A tryptophan on a target loop sat in the middle of this binding site, flanked by glutamates, with a leucine to one side and an arginine-bearing helix to the other. The target was a bacterial transcriptional activator domain-containing protein from Brevundimonas sp., possibly a single domain of it.

Target sequence: DDALTLYRLGRLLARRGDHAEAAPLFSRSVAIEPWGENAWMKLALSLQALGDDAAALKACREVVRLQPENEEAKRLTLQLVLSTQRAPAAIRLSSGQPAGVAFSGGPTPDWMRIGPAAGAPLKPSARPHTPEARA

Starting minibinder, 85 residues: SMSPEDRAIFEAVYGNPRYKREFEAWLAEMQRRHAAANLDDDPGMTVEEAEEAAQPTPAQILLVLRSFYRRLLRRRRRRRGGPRQ

Predicted starting complex, target first:
């Protein structure tokens, strides 16, 4: 499906406490759109609820990388660093997934298939919506 | 700043007016979807507030650019190579 649909389905499941079902949906969502910090954040929270603090830490670090000023993510990262120092289930194979590199090519999102998909451009915060304006 | 590889991608996209327009539409859609998620999470937020909070960071823009470029290359290969894809 597409990343937003997966995100929304995962959120519904997570609100019900169904984190075992939500986490794979969030994981697929970020595999399609790795820039989606909302989905990374929800993934981190669901993994924490499942007790997989090492995987949760990896996901939370992605939020901080994408949004360095995200205070919630920075606090969760610290919390998870502390909790994973005890006796990490890291021998649990660190879930085998490299953090932040899930470009493994899930299905192409619909908006990518249609070129200029969307409606009007959103208002930029600065002139460099064209990356050429950046140094 | 950008790696040489990322700079080359940027120049390939922004040096072609059609690709630039397509990429900017991708960014706008990404921001719109992000703003929609923000409104889902906080219905008291105005649309303008949700859009402002959804401004992509440089790290996010770079990831979208890389993804757009990979898709662009697949389209160009498919167009040249005929029906293999």
């Amino acid at each position: 499906d597409d990343a937003l649909t997966l995100y929304r389905l995962g959120r519904l499941l997570a609100r019900r406490g169904d984190h075992a079902e939500a986490a794979p949906l969030f994981s697929r969502s970020v595999a399609i759109e790795p820039w989606g910090e909302n989905a990374w954040m929800k993934l981190a929270l669901s993994l924490q609820a499942l007790g997989d603090d090492a995987a949760a830490l990896k996901a939370c670090r992605e939020v901080v990388r994408l949004q360095p000023e995200n205070e919630e993510a920075k606090r969760l990262t610290l919390q998870l660093v502390l909790s994973t120092q005890r006796a990490p289930a890291a021998i649990r194979l660190s879930s085998g997934q490299p953090a932040g590199v899930a470009f493994s090519g899930g299905p192409t999102p619909d908006w990518m298939r249609i070129g200029p998909a969307a409606g009007a451009p959103l208002k930029p915060s600065a002139r460099p919506h064209t990356p050429e304006a950046r140094a | 700043s950008m790696s040489p590889e990322d700079r080359a991608i940027f120049e390939a996209v922004y040096g072609n007016p059609r690709y630039k327009r397509e990429f900017e539409a991708w960014l706008a859609e990404m921001q719109r979807r992000h703003a929609a998620a923000n409104l889902d999470d906080d219905p008291g937020m105005t649309v303008e507030e949700a859009e402002e909070a959804a401004q992509p960071t440089p790290a996010q823009i770079l990831l979208v650019l890389r993804s757009f470029y990979r898709r662009l290359l697949r389209r160009r290969r498919r167009r040249r190579g005929g029906p293999r894809q």

Every structure and effect on binding described here came from a model's assessment of the interface, not from measurement.

At the start, binder Met30 in helix 2 and Gln60, Leu63, Val64 and Ser67 in helix 4 surrounded that tryptophan, Trp35. Helix 2 also supplied Arg33, Asp40 and Asp41, which paired with target Glu33, Arg8 and Arg11, respectively. Each candidate was compared with its parent sequence, the best design up to that point.

## Candidate 1: positions 26 and 76

Trp26→Tyr in helix 2, with Arg76→Leu in helix 4, was predicted to strengthen binding. Neither original residue had a stable target contact. The binder shifted and Tyr26 settled against target Trp35, while Leu76 stayed unengaged. The new aromatic contact may have helped, although the swaps were not separated. Both were carried forward.

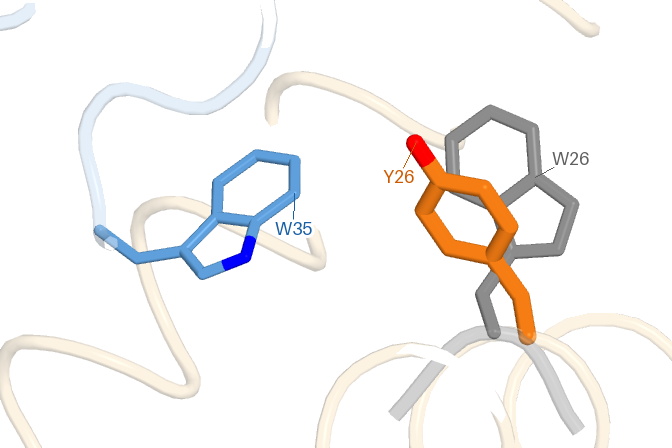
Trp26→Tyr beside target Trp35, with the old binder overlaid on the new pose, the old side chain gray, the new orange and target residues blue. The close-ups each come from a single predicted structure, whose polar contacts are dashed; the discussion ignores those that don't recur across predictions.

## Candidate 2: position 37

Ala37→His in helix 2 lowered predicted affinity. Alanine had rested on target Tyr7; histidine also reached target Leu4 and Asn38, but the binder moved and its Asp40 lost packing against target Arg8. The larger ring probably disturbed a close fit, so alanine stayed.

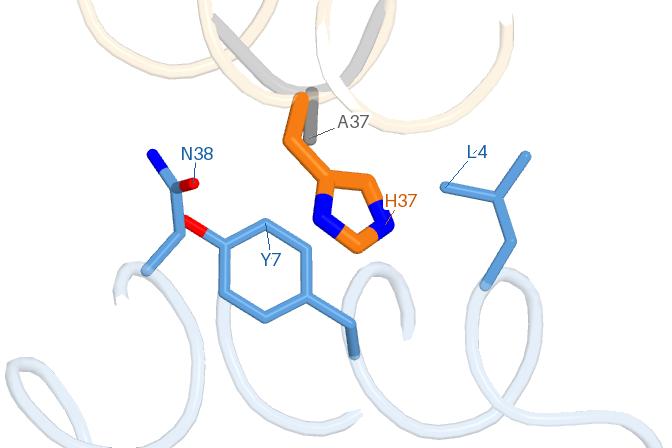
Ala37→His near target Leu4, Tyr7 and Asn38, with the old binder overlaid on the new pose.

## Candidate 3: positions 41 and 67

Asp41→Asn with Ser67→Leu gave a large predicted loss. Neutral Asn41 kept hydrogen bonds to target Tyr7 and Asn38 but lost the salt bridge to Arg11. Bulkier Leu67 met target Pro34 instead of Trp35 as the pose changed. Either swap could have been responsible, and neither was kept.

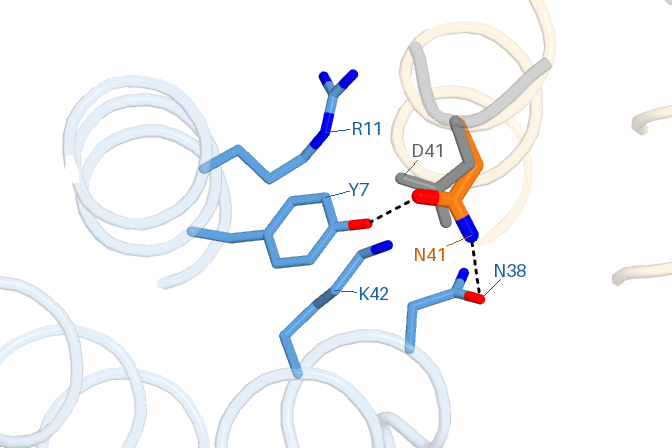
Asp41→Asn among target Tyr7, Arg11, Asn38 and Lys42.

## Candidate 4: position 34

His34→Phe in helix 2 was disfavored by the calculation and dropped. Histidine had hydrogen-bonded to target Glu37 and Asn38, whereas phenylalanine lay against Trp35 and Gly36. Nonpolar packing apparently could not replace those polar bonds.

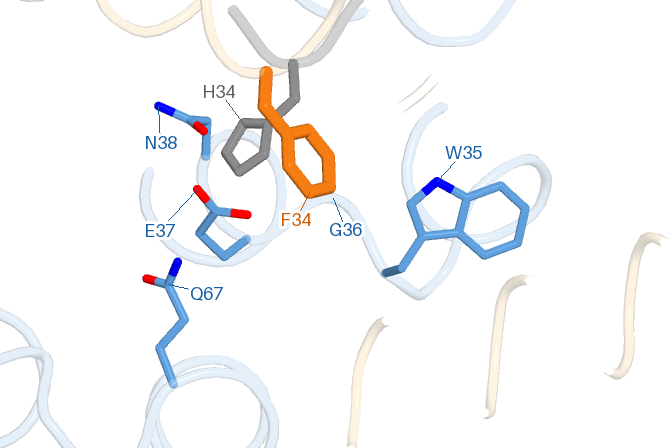
His34→Phe near target Trp35, Gly36, Glu37 and Asn38.

## Candidate 5: position 63

The Leu63→Asn candidate was predicted to bind far worse. Leucine had covered target Pro34 and Trp35; asparagine, in a shifted pose, touched only Trp35. A polar amide likely suited these nonpolar rings poorly, and leucine remained.

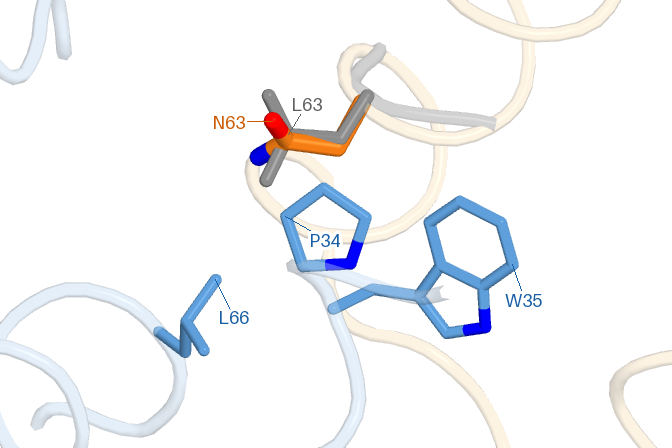
Leu63→Asn near target Pro34, Trp35 and Leu66, with the old binder overlaid on the new pose.

## Candidate 6: positions 40 and 66

Asp40→Asn with Arg66→Lys in helix 4 left predicted affinity about unchanged. Asn40 gave up the salt bridge to target Arg8 and a backbone hydrogen bond to Arg11, only grazing Arg8 and Arg15. Binder position 66 had no lasting contact either way, while Ala37 and Asp41 lost interactions. The contacts did not explain this tolerance. The parent sequence stood.

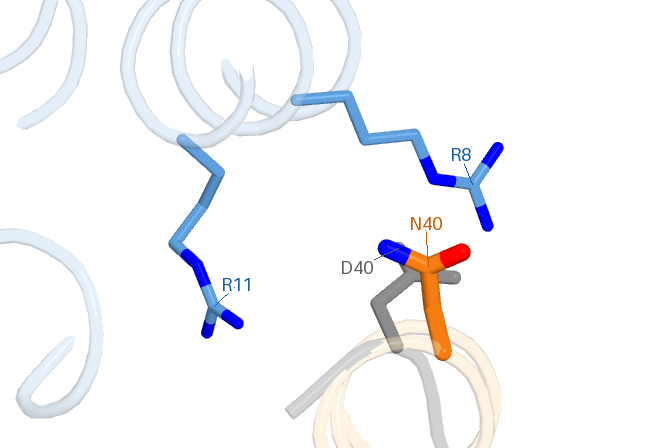
Asp40→Asn beside target Arg8 and Arg11.

## Candidate 7: position 63

Leu63→Phe was strongly disfavored by the calculation. Phenylalanine kept the contacts with target Pro34 and Trp35 and added Arg65 and Leu66, but the binder shifted. Together with the asparagine result, this suggested that shape mattered as well as hydrophobicity. Leucine was retained.

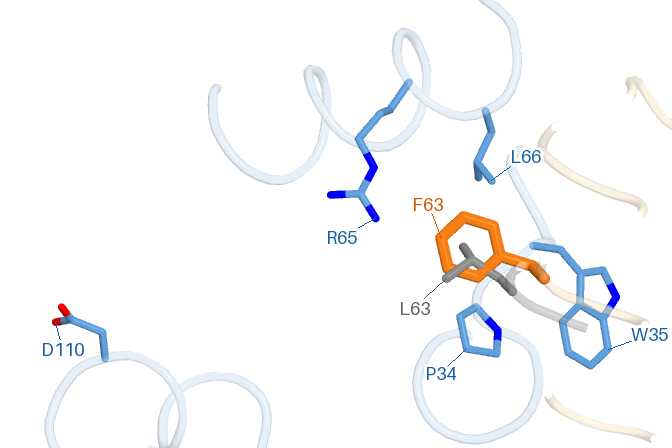
Leu63→Phe among target Pro34, Trp35, Arg65 and Leu66.

## Candidate 8: position 60

Gln60→Asp sharply lowered predicted affinity and was discarded. Glutamine had hydrogen-bonded to target Glu37 and the Trp35 backbone while lying against Trp35 and Leu66. The candidate could not be placed reliably. Plausibly, aspartate was too short, lacked a side-chain hydrogen bond donor and repelled Glu37.

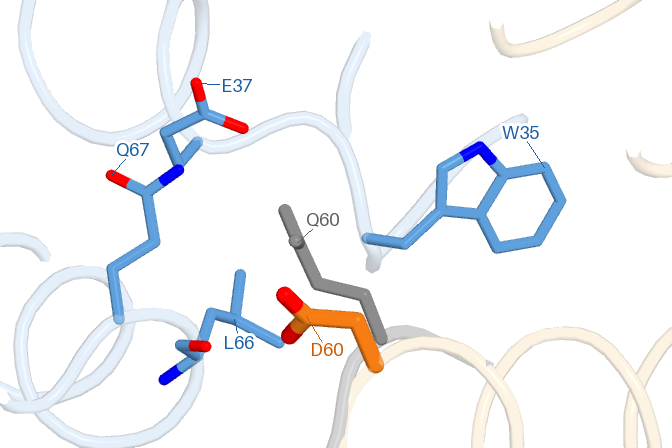
Gln60→Asp overlaid on the parent's pose, near target Trp35, Glu37 and Leu66.

## Candidate 9: position 33

Arg33→Phe was predicted to weaken binding greatly. Arginine had both leaned on target Leu4 and formed a salt bridge with Glu33. With phenylalanine, the binding arrangement was uncertain, perhaps because the ring could not supply that charge pairing. Arginine stayed.

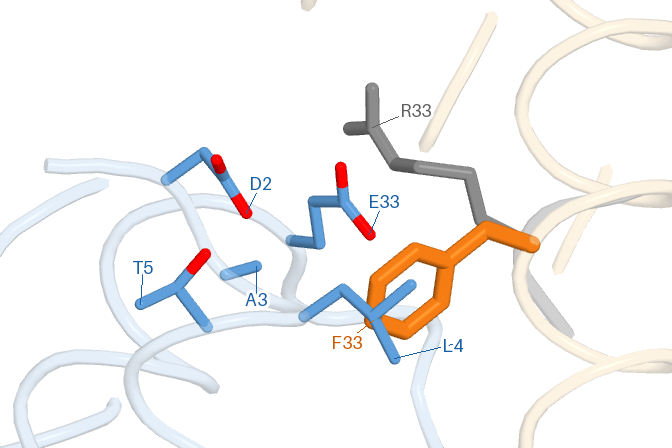
Arg33→Phe overlaid on the parent's pose, near target Asp2, Leu4 and Glu33.

## Candidate 10: positions 41 and 70

Asp41→Leu with Arg70→Lys in helix 4 brought a predicted loss. Leucine merely brushed target Tyr7, Arg11, Asn38 and Lys42, forfeiting aspartate's hydrogen bonds and salt bridge. Position 70 had no stable contact before or after, making Leu41 the likelier, though unproven, cause. Both swaps were dropped.

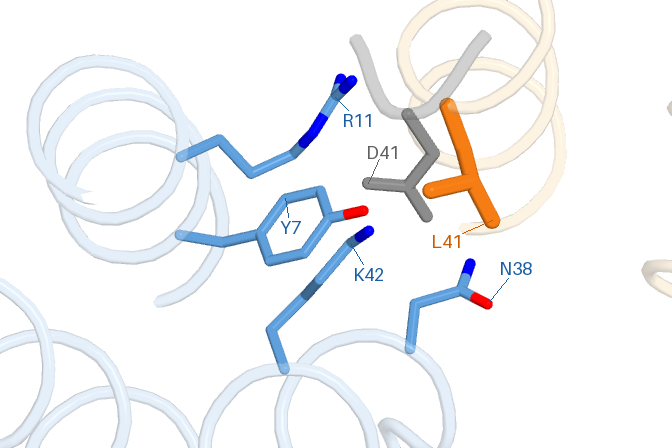
Asp41→Leu among target Tyr7, Arg11, Asn38 and Lys42.

## Candidate 11: positions 59 and 64

Ala59→Val with Val64→Ile, both in helix 4, was favored by the calculation. Position 59 still met target Leu66, and position 64 still met Trp35. Slightly larger aliphatic groups may have filled these contacts better, although binder Asp40 lost packing against target Arg8. The pair entered the parent sequence, their separate contributions unknown.

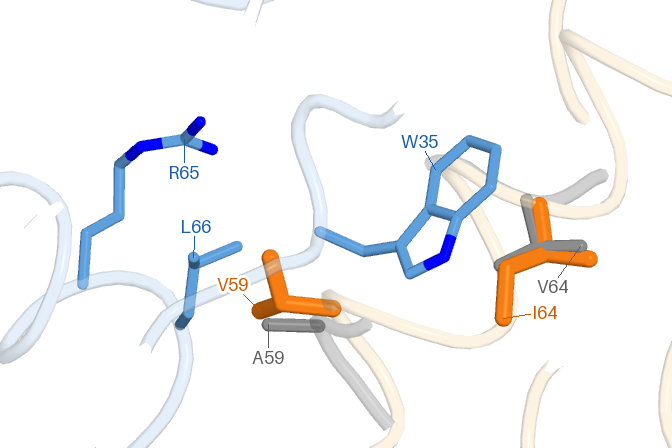
Ala59→Val and Val64→Ile near target Trp35, Arg65 and Leu66.

## Candidate 12: position 38

Asn38→Lys in binder helix 2 made little difference to predicted binding. Lysine preserved the hydrogen bond to the target's own Asn38 and added a salt bridge to Glu37. The cost of immobilizing and desolvating lysine may have offset that attraction. It was not adopted.

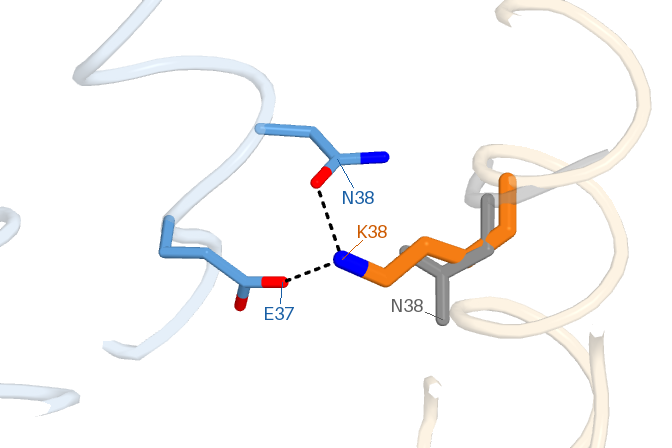
Binder Asn38→Lys beside target Glu37 and Asn38.

## Candidate 13: position 34

With His34→Arg, predicted affinity was higher. A salt bridge to target Glu37 replaced histidine's hydrogen bond and packing. Elsewhere, binder Asp40 gained packing against target Arg8 and Arg11, and binder Asp41 paired with target Lys42, though Leu63 left target Pro34. Given the phenylalanine result, this position seemed to favor a polar, preferably positive, partner for Glu37. Arg34 was carried forward.

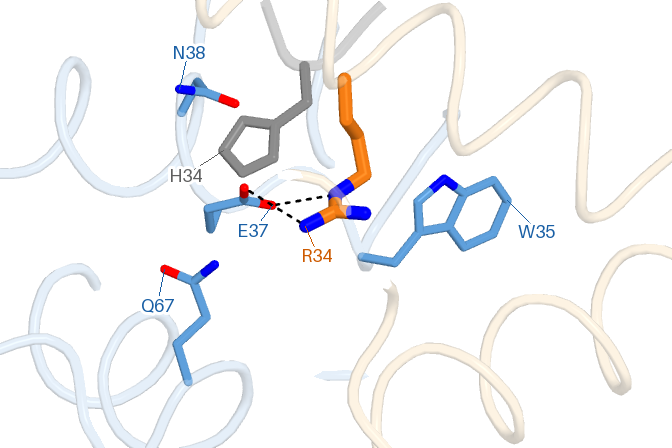
His34→Arg near target Trp35, Glu37, Asn38 and Gln67.

## Candidate 14: position 70

Arg70→Thr was neutral in the calculation and was not kept. Arginine had only skimmed target Pro116, and threonine made no persistent contact, consistent with a peripheral position.

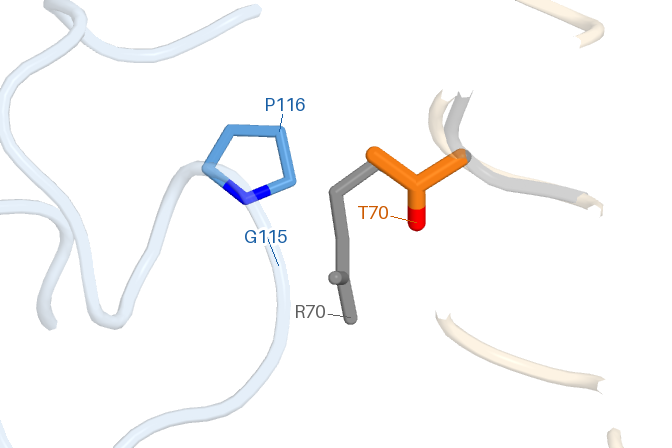
Arg70→Thr near target Gly115 and Pro116, with the old binder overlaid on the new pose.

## Candidate 15: positions 26 and 40

Tyr26→Phe with Asp40→Glu produced no clear predicted change. Tyr26 by now only grazed target Trp35, and phenylalanine lost that touch. Glu40 preserved the salt bridge to target Arg8 and the backbone hydrogen bond to Arg11, suggesting room for a longer acid. Neither swap advanced.

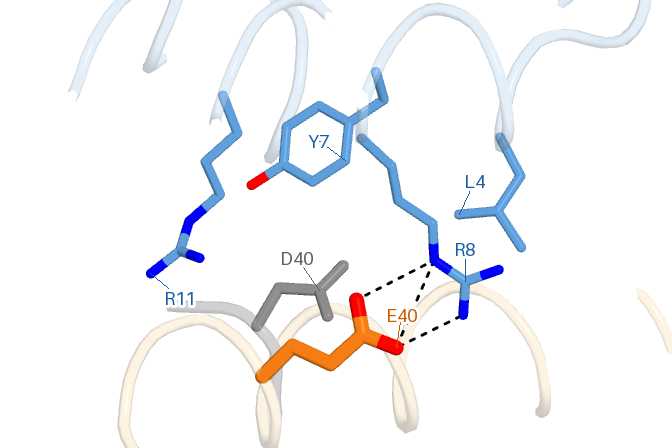
Asp40→Glu near target Leu4, Tyr7, Arg8 and Arg11.

## Candidate 16: position 38

The Asn38→Thr candidate was predicted to bind about as well as the parent sequence, which stayed. Like asparagine and lysine, threonine hydrogen-bonded to target Asn38, so several polar side chains appeared adequate.

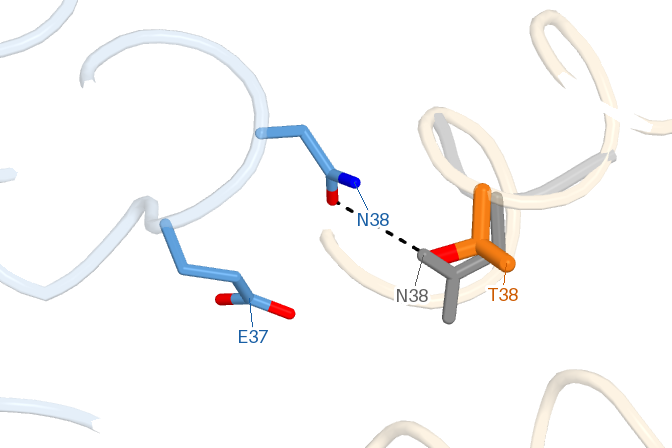
Binder Asn38→Thr beside target Glu37 and Asn38.

## Candidate 17: positions 36 and 41

Ala36→Asp with Asp41→Asn, both in helix 2, left predicted affinity level. Position 36 remained at the fringe of target Leu4 and Arg8. Asn41 lost the salt bridges to target Arg11 and Lys42 but hydrogen-bonded to Tyr7, Arg11 and Asn38. This cast suspicion on Ser67→Leu in candidate 3, although the parent sequence and accompanying swap differed. Neither swap was retained.

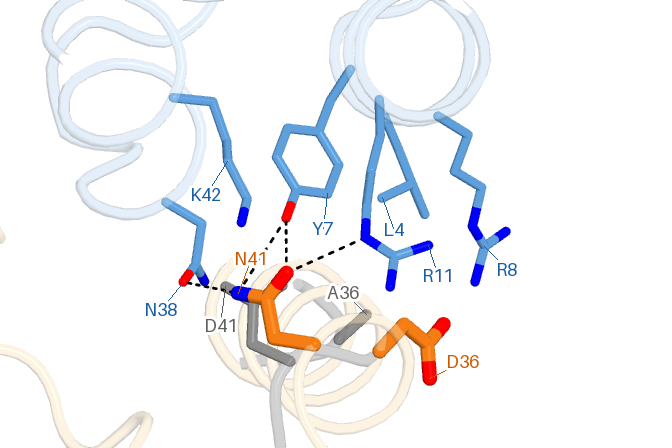
Asp41→Asn and Ala36→Asp near target Leu4, Tyr7, Arg8, Arg11, Asn38 and Lys42.

## Candidate 18: positions 1 and 62

Ser1→Asp at the N-terminus, with Leu62→Phe in helix 4, was neither favored nor disfavored by the calculation. The pose moved, but neither position engaged the target consistently before or after. Both swaps were left out.

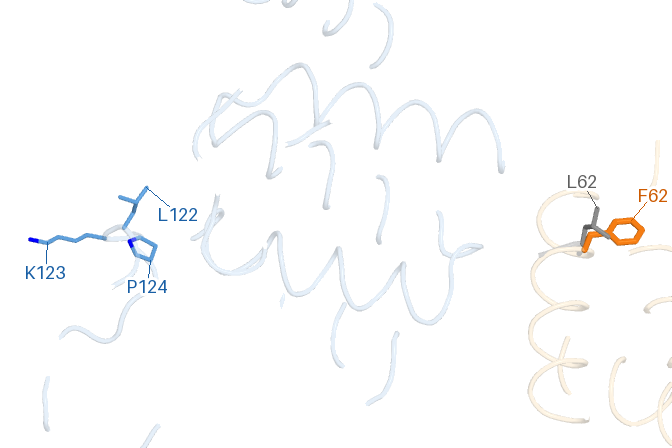
Leu62→Phe with target Leu122, Lys123 and Pro124.

## What the predictions favored

The best design was candidate 13, carrying Trp26→Tyr, His34→Arg, Ala59→Val, Val64→Ile and Arg76→Leu. It had a confidently modelled interface and was predicted to bind far better than the start.

Final sequence: SMSPEDRAIFEAVYGNPRYKREFEAYLAEMQRRRAAANLDDDPGMTVEEAEEAAQPTPVQILLILRSFYRRLLRRLRRRRGGPRQ

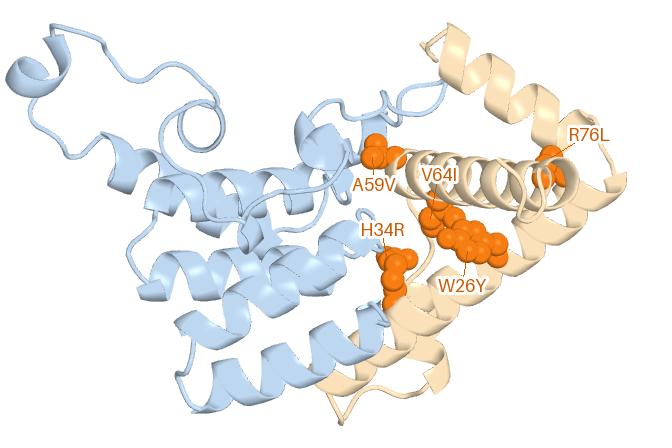
The final complex, with the target pale blue, the binder pale orange and side chains differing from the start as orange spheres.

The predictions favored a snug, largely aliphatic surface around target Trp35, formed by binder Met30, Leu63, Ile64 and small Ser67, with Val59 against target Arg65 and Leu66. Within it, binder Gln60 offered an amide long enough to reach target Glu37 and the Trp35 backbone.

Along helix 2, they favored complementary charges: Arg33 facing target Asp2 and Glu33, and Arg34 facing target Glu37. Binder position 37 suited a small side chain, and position 41 a hydrogen-bonding one, such as aspartate, for target Tyr7, Arg11 and Asn38. Binder positions 38 and 40 tolerated polar alternatives.

The calculations argued against phenylalanine at binder positions 33, 34 and 63, histidine at 37, aspartate at 60 and asparagine at 63. Less certainly, because they came in paired swaps, they also disfavored leucine at 41 and 67. Touching more of the target did not in itself raise predicted affinity; matching its shape and polarity appeared to matter more.